User: How can a small helical binder cover a greasy helix and the neighbouring strands while also satisfying the charged groups at their edge? The target is a Nudix hydrolase domain-containing protein from the Rhizobium/Agrobacterium group.

Target sequence: MPKKKNKTYLGQLAEAADKLFHGQAVDQYAAICYRRRPDSQAIEVLLITSRETGRWVIPKGWAMDKRLPHQVAEREAWEEAGVKGKAKKKPFGYYTYLKTLDTGGKVPSIVQVHLVEVVALQTEFKEKGQRSIAWFPPHEAATHVREPELKGLLGKVESLLGRQATGGTVDRKAS

Starting minibinder: SKEIEKELKELDELMDNMEKEFNELSPDKSKETKDKFDESYEFAKNEMKKYILKGNEDAILEIFQSFMAVIYFLMQ

Structure prediction before any mutation:
């Protein structure tokens, strides 16, 4: 019986680890798109479905020539989800996932994440109709994604942005 | 079962090889860096064994992805 066994999932993890140790991880750039609901001031973040797996993810993509990382995040948010927004230049954080190659092998991807404040939602955009798109409170969004670091980043959004001045702030009453 | 024993053996081989590669290739050979690797390594190994016994591949993948993040930043 000369045929080679297909790699087990643990064998695929071993291949990915070898790539990581030899500097062969790939870099991607992603957007956590957020908005405040005008009626409730609740924070929502955007998730989209992966075209490959159907799983909930955030918009992400490859480096683009002559674009800074936050500009890549802005562009991907627009192309994949119709979001026009303003990305913060400073990275919000990072997460890792295993990207499946066309060959069936896996490569580690290091995803640099930028917050993108939504300015407008467009009805026409490059990938319209190719993905499901939905808005979630950040804690709920965290339950939908698979990557542990991405769950953590989504949780930080609510704590960072959920603080609201409701009048009578400490600054106004510092005496 | 035999399937679980095979997976546990494969996990041991995976983790042994990752430790060997880290020891060889890490740019920072300090005790501090090795201690950080060892802590994450033991956590990942133990958690992945737990989920192999439970038959939960999704959890194994999640733990491995977190371990990769640690390694990536230690290798910088």

Expert: The binder's first helix lies along target Leu13, Ala17 and Phe21. Its third helix spans that surface and the strands, reaching target Arg146 and Glu149. All structures and effects here come from computation and interface scoring, with nothing measured experimentally.

User: What does Ala69→Thr do to the binder?

Expert: It is predicted to boost binding, and this candidate becomes the current lead. Threonine keeps alanine's contact with target Glu149 and adds a hydrogen bond to target Thr96. The gain probably comes from offering a hydroxyl to this polar spot on the strand.

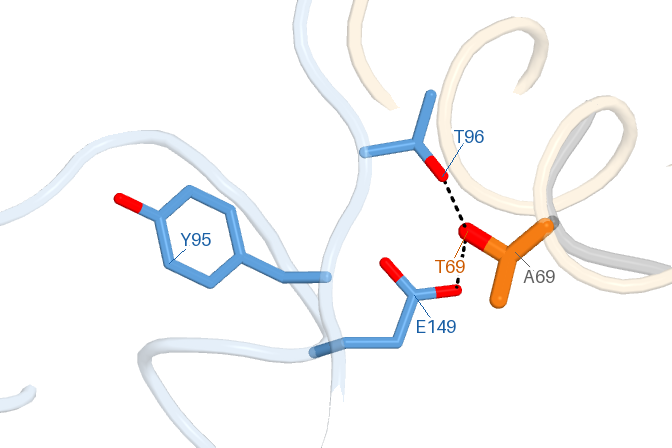
Ala69→Thr beside target Tyr95, Thr96 and Glu149, with the old side chain gray, the new one orange and target residues blue. These views use one predicted model apiece and draw its polar contacts as dashes; the discussion ignores those that don't recur across predictions.

User: What about Glu7→Gln + Tyr72→Arg?

Expert: The pair is far inferior by the score and is dropped. Gln7 loses glutamate's hydrogen bond to target Tyr9. Arg72 still meets target Ile110 but leaves target Leu20. A charge may suit that hydrophobic patch poorly, though neither substitution is isolated.

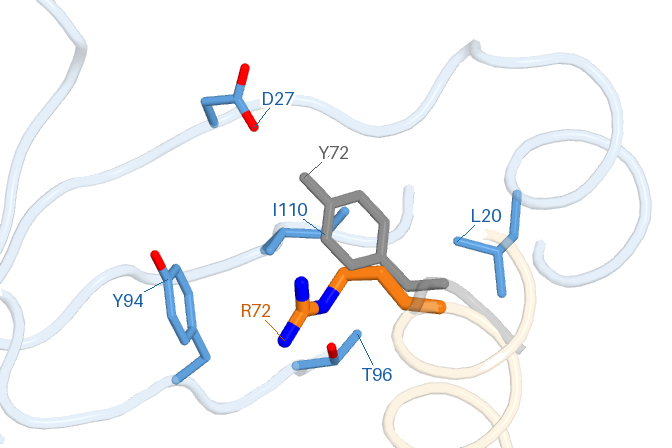
Tyr72→Arg with target Leu20, Asp27 and Ile110.

User: And Met18→Gln + Phe73→Met?

Expert: This is predicted to diminish binding, so the current lead stays. Gln18 retains target Phe21 but loses target Ala17, while Met73 still touches target Tyr94. Either the added polarity or the missing ring could be responsible.

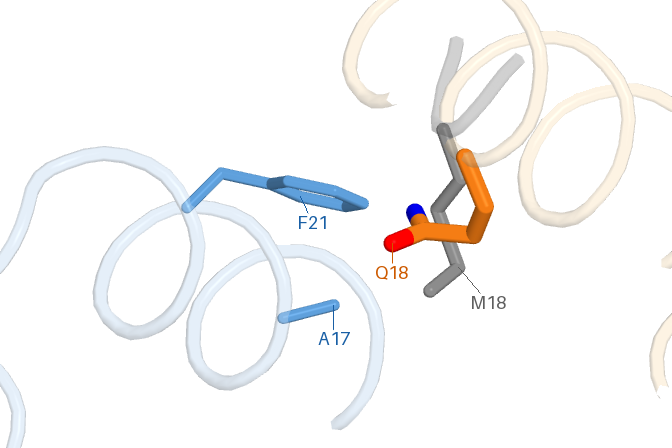
Met18→Gln with target Ala17 and Phe21.

User: How does Glu7→Leu + Glu57→Trp fare?

Expert: It scores about level and is not kept. Leu7 gives up the hydrogen bond to target Tyr9, while Trp57 stays against that ring and extends to target Leu10. These changes may offset each other, or both may matter little.

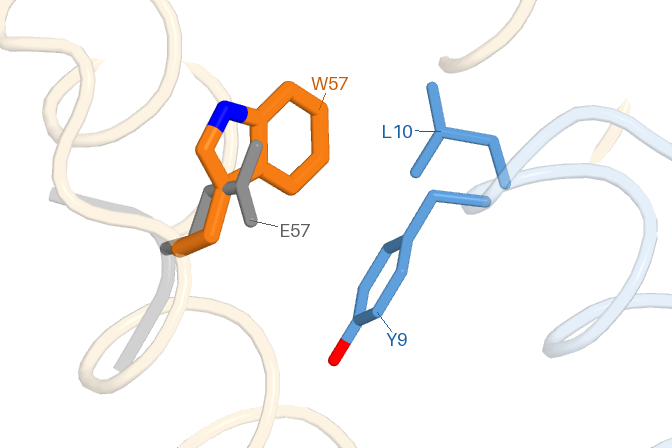
Glu57→Trp with target Tyr9 and Leu10.

User: What happens with Glu62→Ile + Phe73→Gln?

Expert: By the score it is inferior, and it is set aside. Ile62 rests on target Pro148 but cannot keep the salt bridge to target Arg146, and Gln73 only grazes target Tyr94. Both losses are plausible costs.

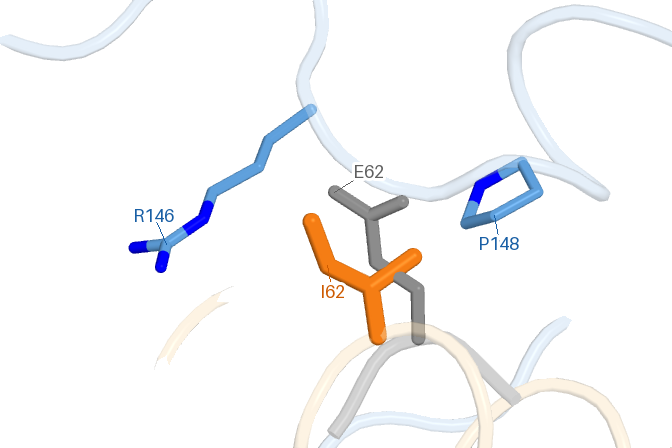
Glu62→Ile with target Arg146 and Pro148.

User: And Met68→Leu alone?

Expert: Predicted binding is essentially unchanged, and methionine stays. Leucine keeps target Leu20 and gains target Ala17, but no longer reaches target Thr96, Leu98 or Pro108. Hydrophobic contact with the helix apparently can stand in for contact with the strands.

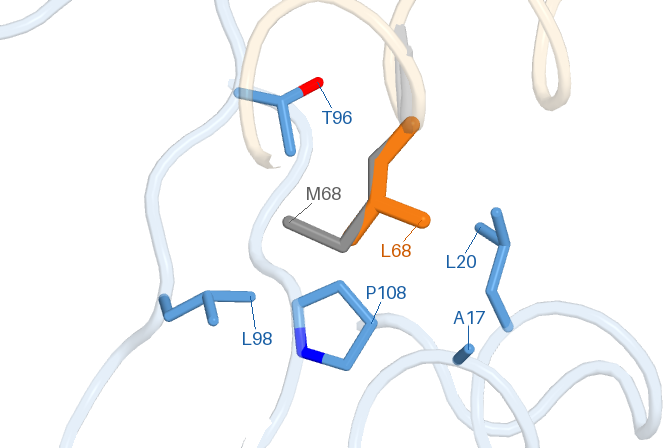
Met68→Leu among target Ala17, Leu20, Thr96, Leu98 and Pro108.

User: What of Glu21→Gln + Glu62→Asp?

Expert: The candidate roughly ties with the current lead and is not adopted. Binder Gln21 replaces a like-charge encounter with a hydrogen bond to target Asp18, and Asp62 preserves the salt bridge to target Arg146. The contacts do not explain why this brings no gain.

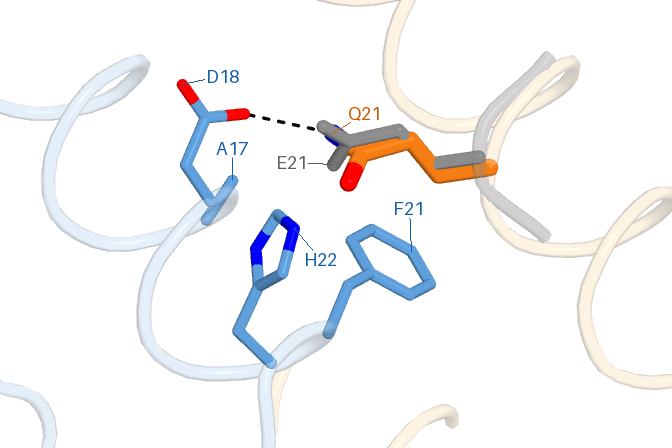
Glu21→Gln near target Asp18 and Phe21.

User: How about Leu14→Phe + Gln65→Ser?

Expert: The score hardly moves, so neither is retained. Phe14 covers target Leu13 and Ala14 as leucine does. Ser65 loses glutamine's hydrogen bond to the backbone of target Leu98, suggesting that this bond is dispensable unless the phenylalanine compensates.

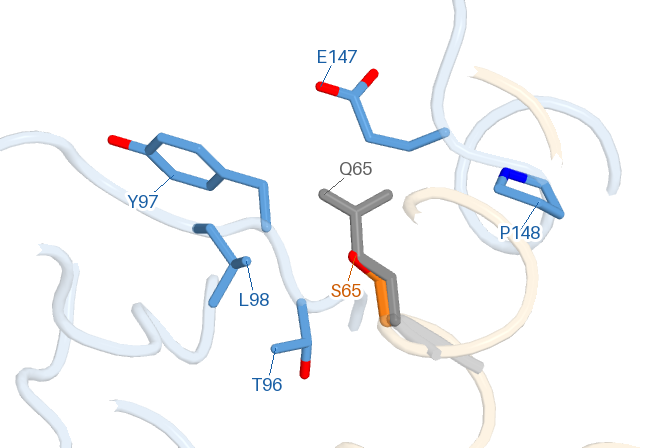
Gln65→Ser beside target Thr96, Tyr97 and Leu98.

User: And Glu7→Lys + Leu25→Val?

Expert: Binding is predicted to stay about the same, and the current lead stands. Lys7 lets go of target Tyr9, which instead hydrogen bonds to the binder backbone at Glu57 and Leu61, perhaps making up the loss. The shorter Val25 keeps target Phe21 but misses target His22.

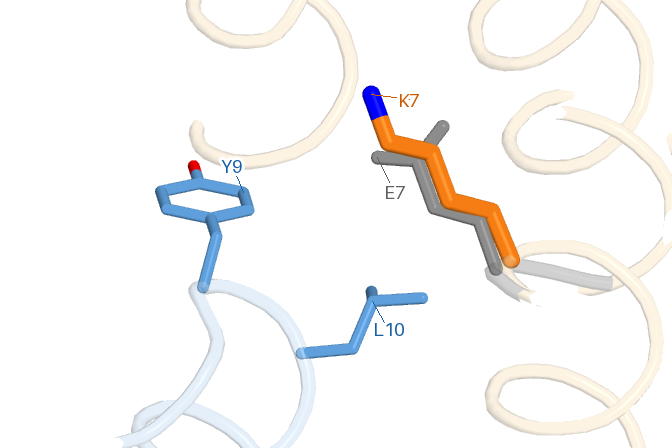
Glu7→Lys with target Tyr9 and Leu10.

User: What does Ile71→Val + Tyr72→Asn do?

Expert: It is predicted to diminish binding and is discarded. Val71 still meets target Leu20 and Phe21, and Asn72 target Leu20 and Ile110, but smaller side chains probably bury this surface less fully. Binder Phe64 also loses target Ala17, and binder Phe73 loses target Tyr94.

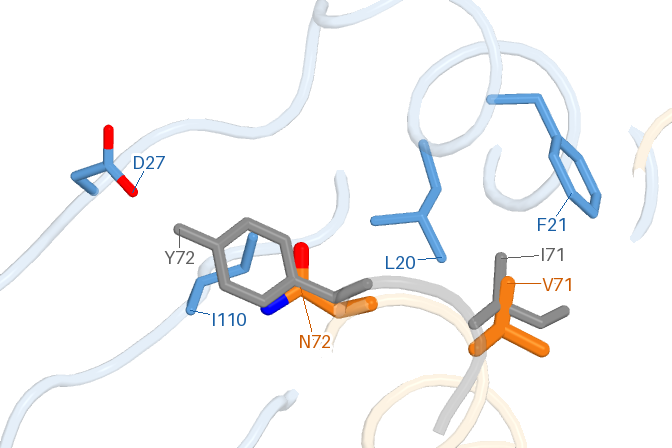
Ile71→Val + Tyr72→Asn with target Leu20, Phe21, Asp27 and Ile110.

User: What about Glu62→Asp + Gln65→Asn?

Expert: This candidate is superior by the score and becomes the current lead. Asp62 holds the salt bridge to target Arg146. Asn65 settles against target Thr96, giving up target Tyr97 and the backbone bond to target Leu98, while binder Tyr72 gains a hydrogen bond to target Asp27. Shorter side chains may seat the helix better. Asp62 brings no gain in its earlier pairing, which hints at Asn65 or the combination without settling it.

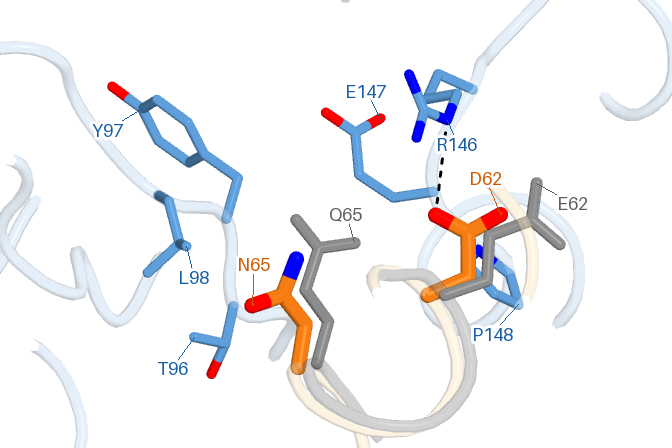
Glu62→Asp + Gln65→Asn with target Thr96, Tyr97, Leu98 and Arg146.

User: And Glu57→Val?

Expert: It is about even by the score and is not carried forward. Valine leans on target Tyr9 just as glutamate does, so that contact does not seem to need a charge.

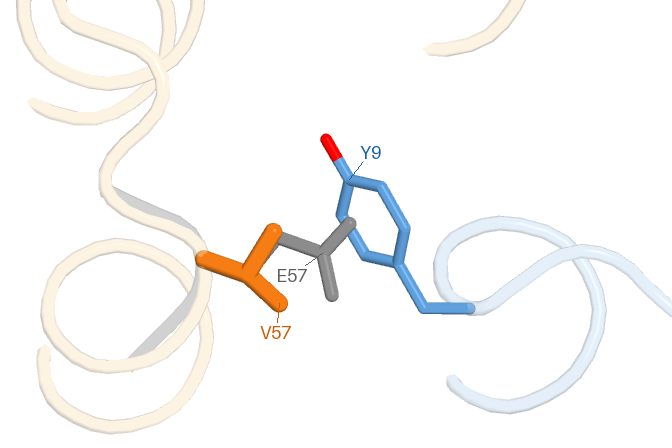
Glu57→Val beside target Tyr9.

User: How does Leu11→Val + Asn65→His fare?

Expert: It is predicted to diminish binding sharply and is rejected. Val11 makes fuller contact with target Leu10, and His65 shifts from target Thr96 to Leu98. Binder Leu61 loses target Leu98, and binder Glu10 loses its hydrogen bond to target Thr8. A rigid ring may fit poorly against the strand, but the substitutions cannot be separated.

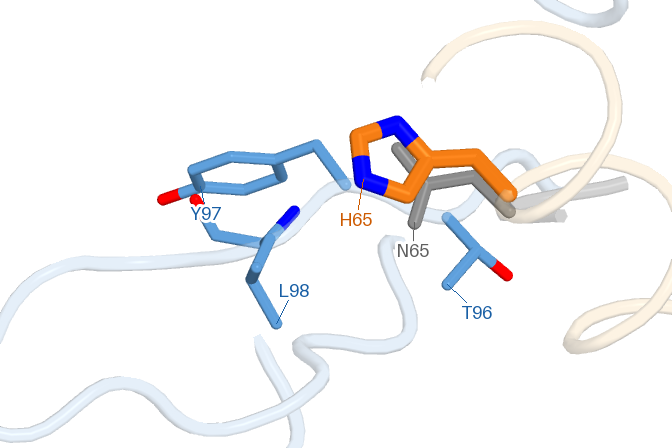
Asn65→His with target Thr96, Tyr97 and Leu98.

User: What of Glu10→Ser + Phe22→Leu?

Expert: The score is comparable, leaving the current lead in place. Binder Ser10 lacks the hydrogen bond to target Thr8, and Leu22 merely brushes target Phe21, where phenylalanine sits snugly. Neither original contact appears essential.

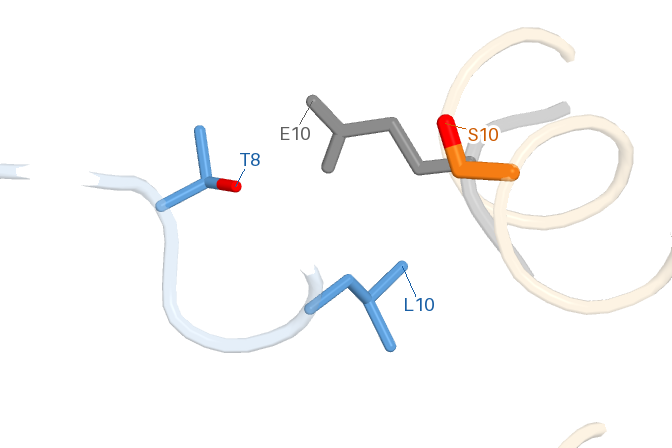
Glu10→Ser with target Thr8 and Leu10.

User: And Asn65→Gln + Phe73→Gln?

Expert: That pair is inferior by the score and is not kept. Gln65 restores the backbone hydrogen bond to target Leu98, while Gln73 nearly loses target Tyr94. The cost could lie in lengthening position 65, removing the ring, or both.

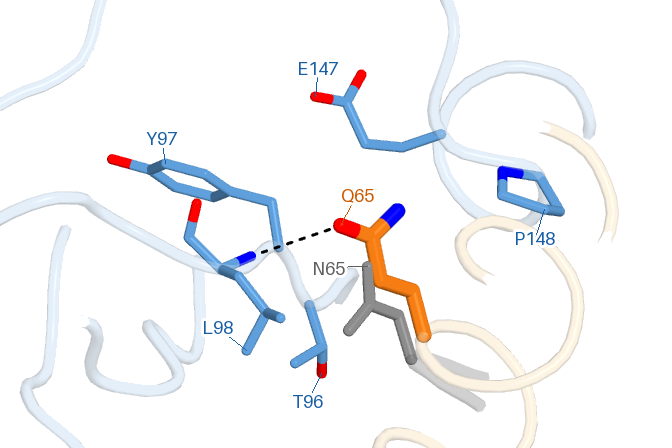
Asn65→Gln beside target Thr96, Tyr97 and Leu98.

User: What happens with Glu21→Gln + Leu61→Ile?

Expert: It is predicted to boost binding and takes over as the current lead. Binder Gln21 again trades charge repulsion for a hydrogen bond to target Asp18. Ile61 turns from target Leu98 toward target Tyr9 and Leu13. Since Gln21 makes the same bond in an earlier tie, the repacking may contribute, but neither substitution can take sole credit.

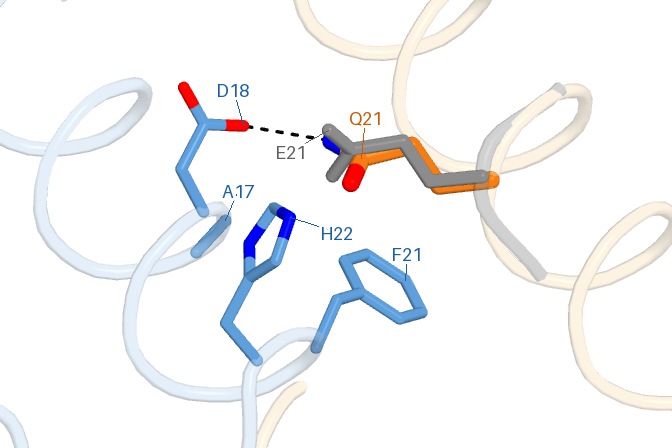
Glu21→Gln with target Ala17, Asp18, Phe21 and His22.

User: How about Glu7→Lys + Phe73→Tyr?

Expert: By the score it is far inferior, so the current lead remains. Lys7 leaves target Tyr9 for Leu10, and binder Ile61 loses target Tyr9 and Leu13. Tyr73 keeps contact with target Tyr94. Lys7 is tolerated earlier, so the added hydroxyl may be costly, or Glu7 may matter more alongside Ile61.

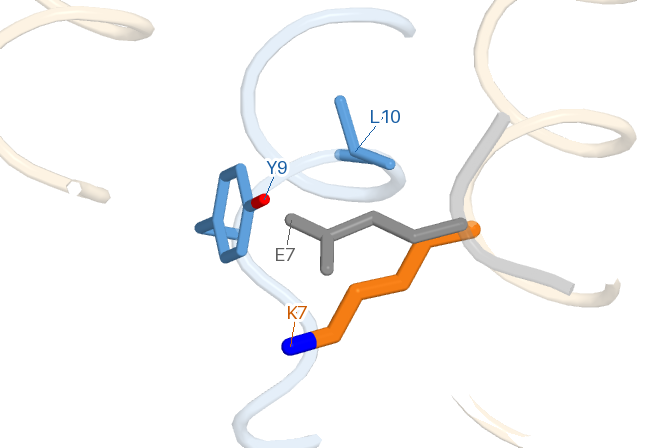
Glu7→Lys near target Tyr9 and Leu10.

User: Which design is best overall?

Expert: It carries Glu21→Gln + Leu61→Ile + Glu62→Asp + Gln65→Asn + Ala69→Thr. It is far superior to the start by the score, and its interface is predicted with confidence.

Final sequence: SKEIEKELKELDELMDNMEKQFNELSPDKSKETKDKFDESYEFAKNEMKKYILKGNEDAIIDIFNSFMTVIYFLMQ

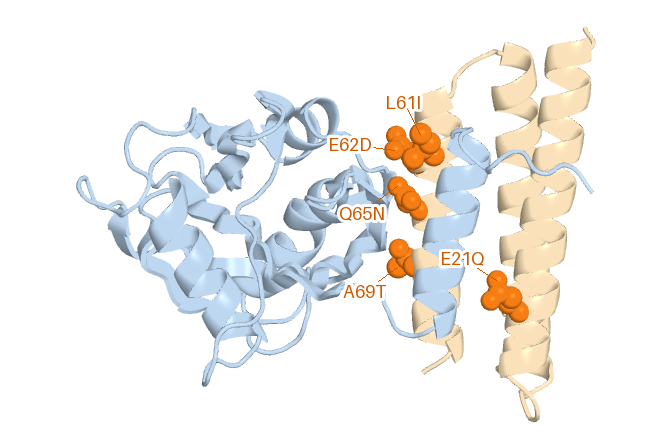
The final complex, with the target pale blue, the binder pale orange and side chains that differ from the start as orange spheres.

User: What does this target want from a binder?

Expert: The predictions favor a hydrophobic core, with binder Leu14, Met18, Ile61, Phe64, Met68 and Ile71 covering the target helix from Tyr9 to Phe21. They also favor aromatic Tyr72 against target Leu20 and Ile110, and Phe73 against target Tyr94. Every candidate replacing either ring scores lower, although each carries another substitution too.

Along the polar edge, they favor compact partners: Thr69 hydrogen bonding to target Thr96 and Glu149, Asn65 against the strand, and acidic Asp58 and Asp62 at target Arg146. Neutral Gln21 suits target Asp18, while binder positions 10, 22, 25 and 57 appear tolerant.

With the caution that paired substitutions demand, the predictions argue against histidine at binder position 65, removing the acid at 62, and polar or charged replacements at 18, 72 and 73.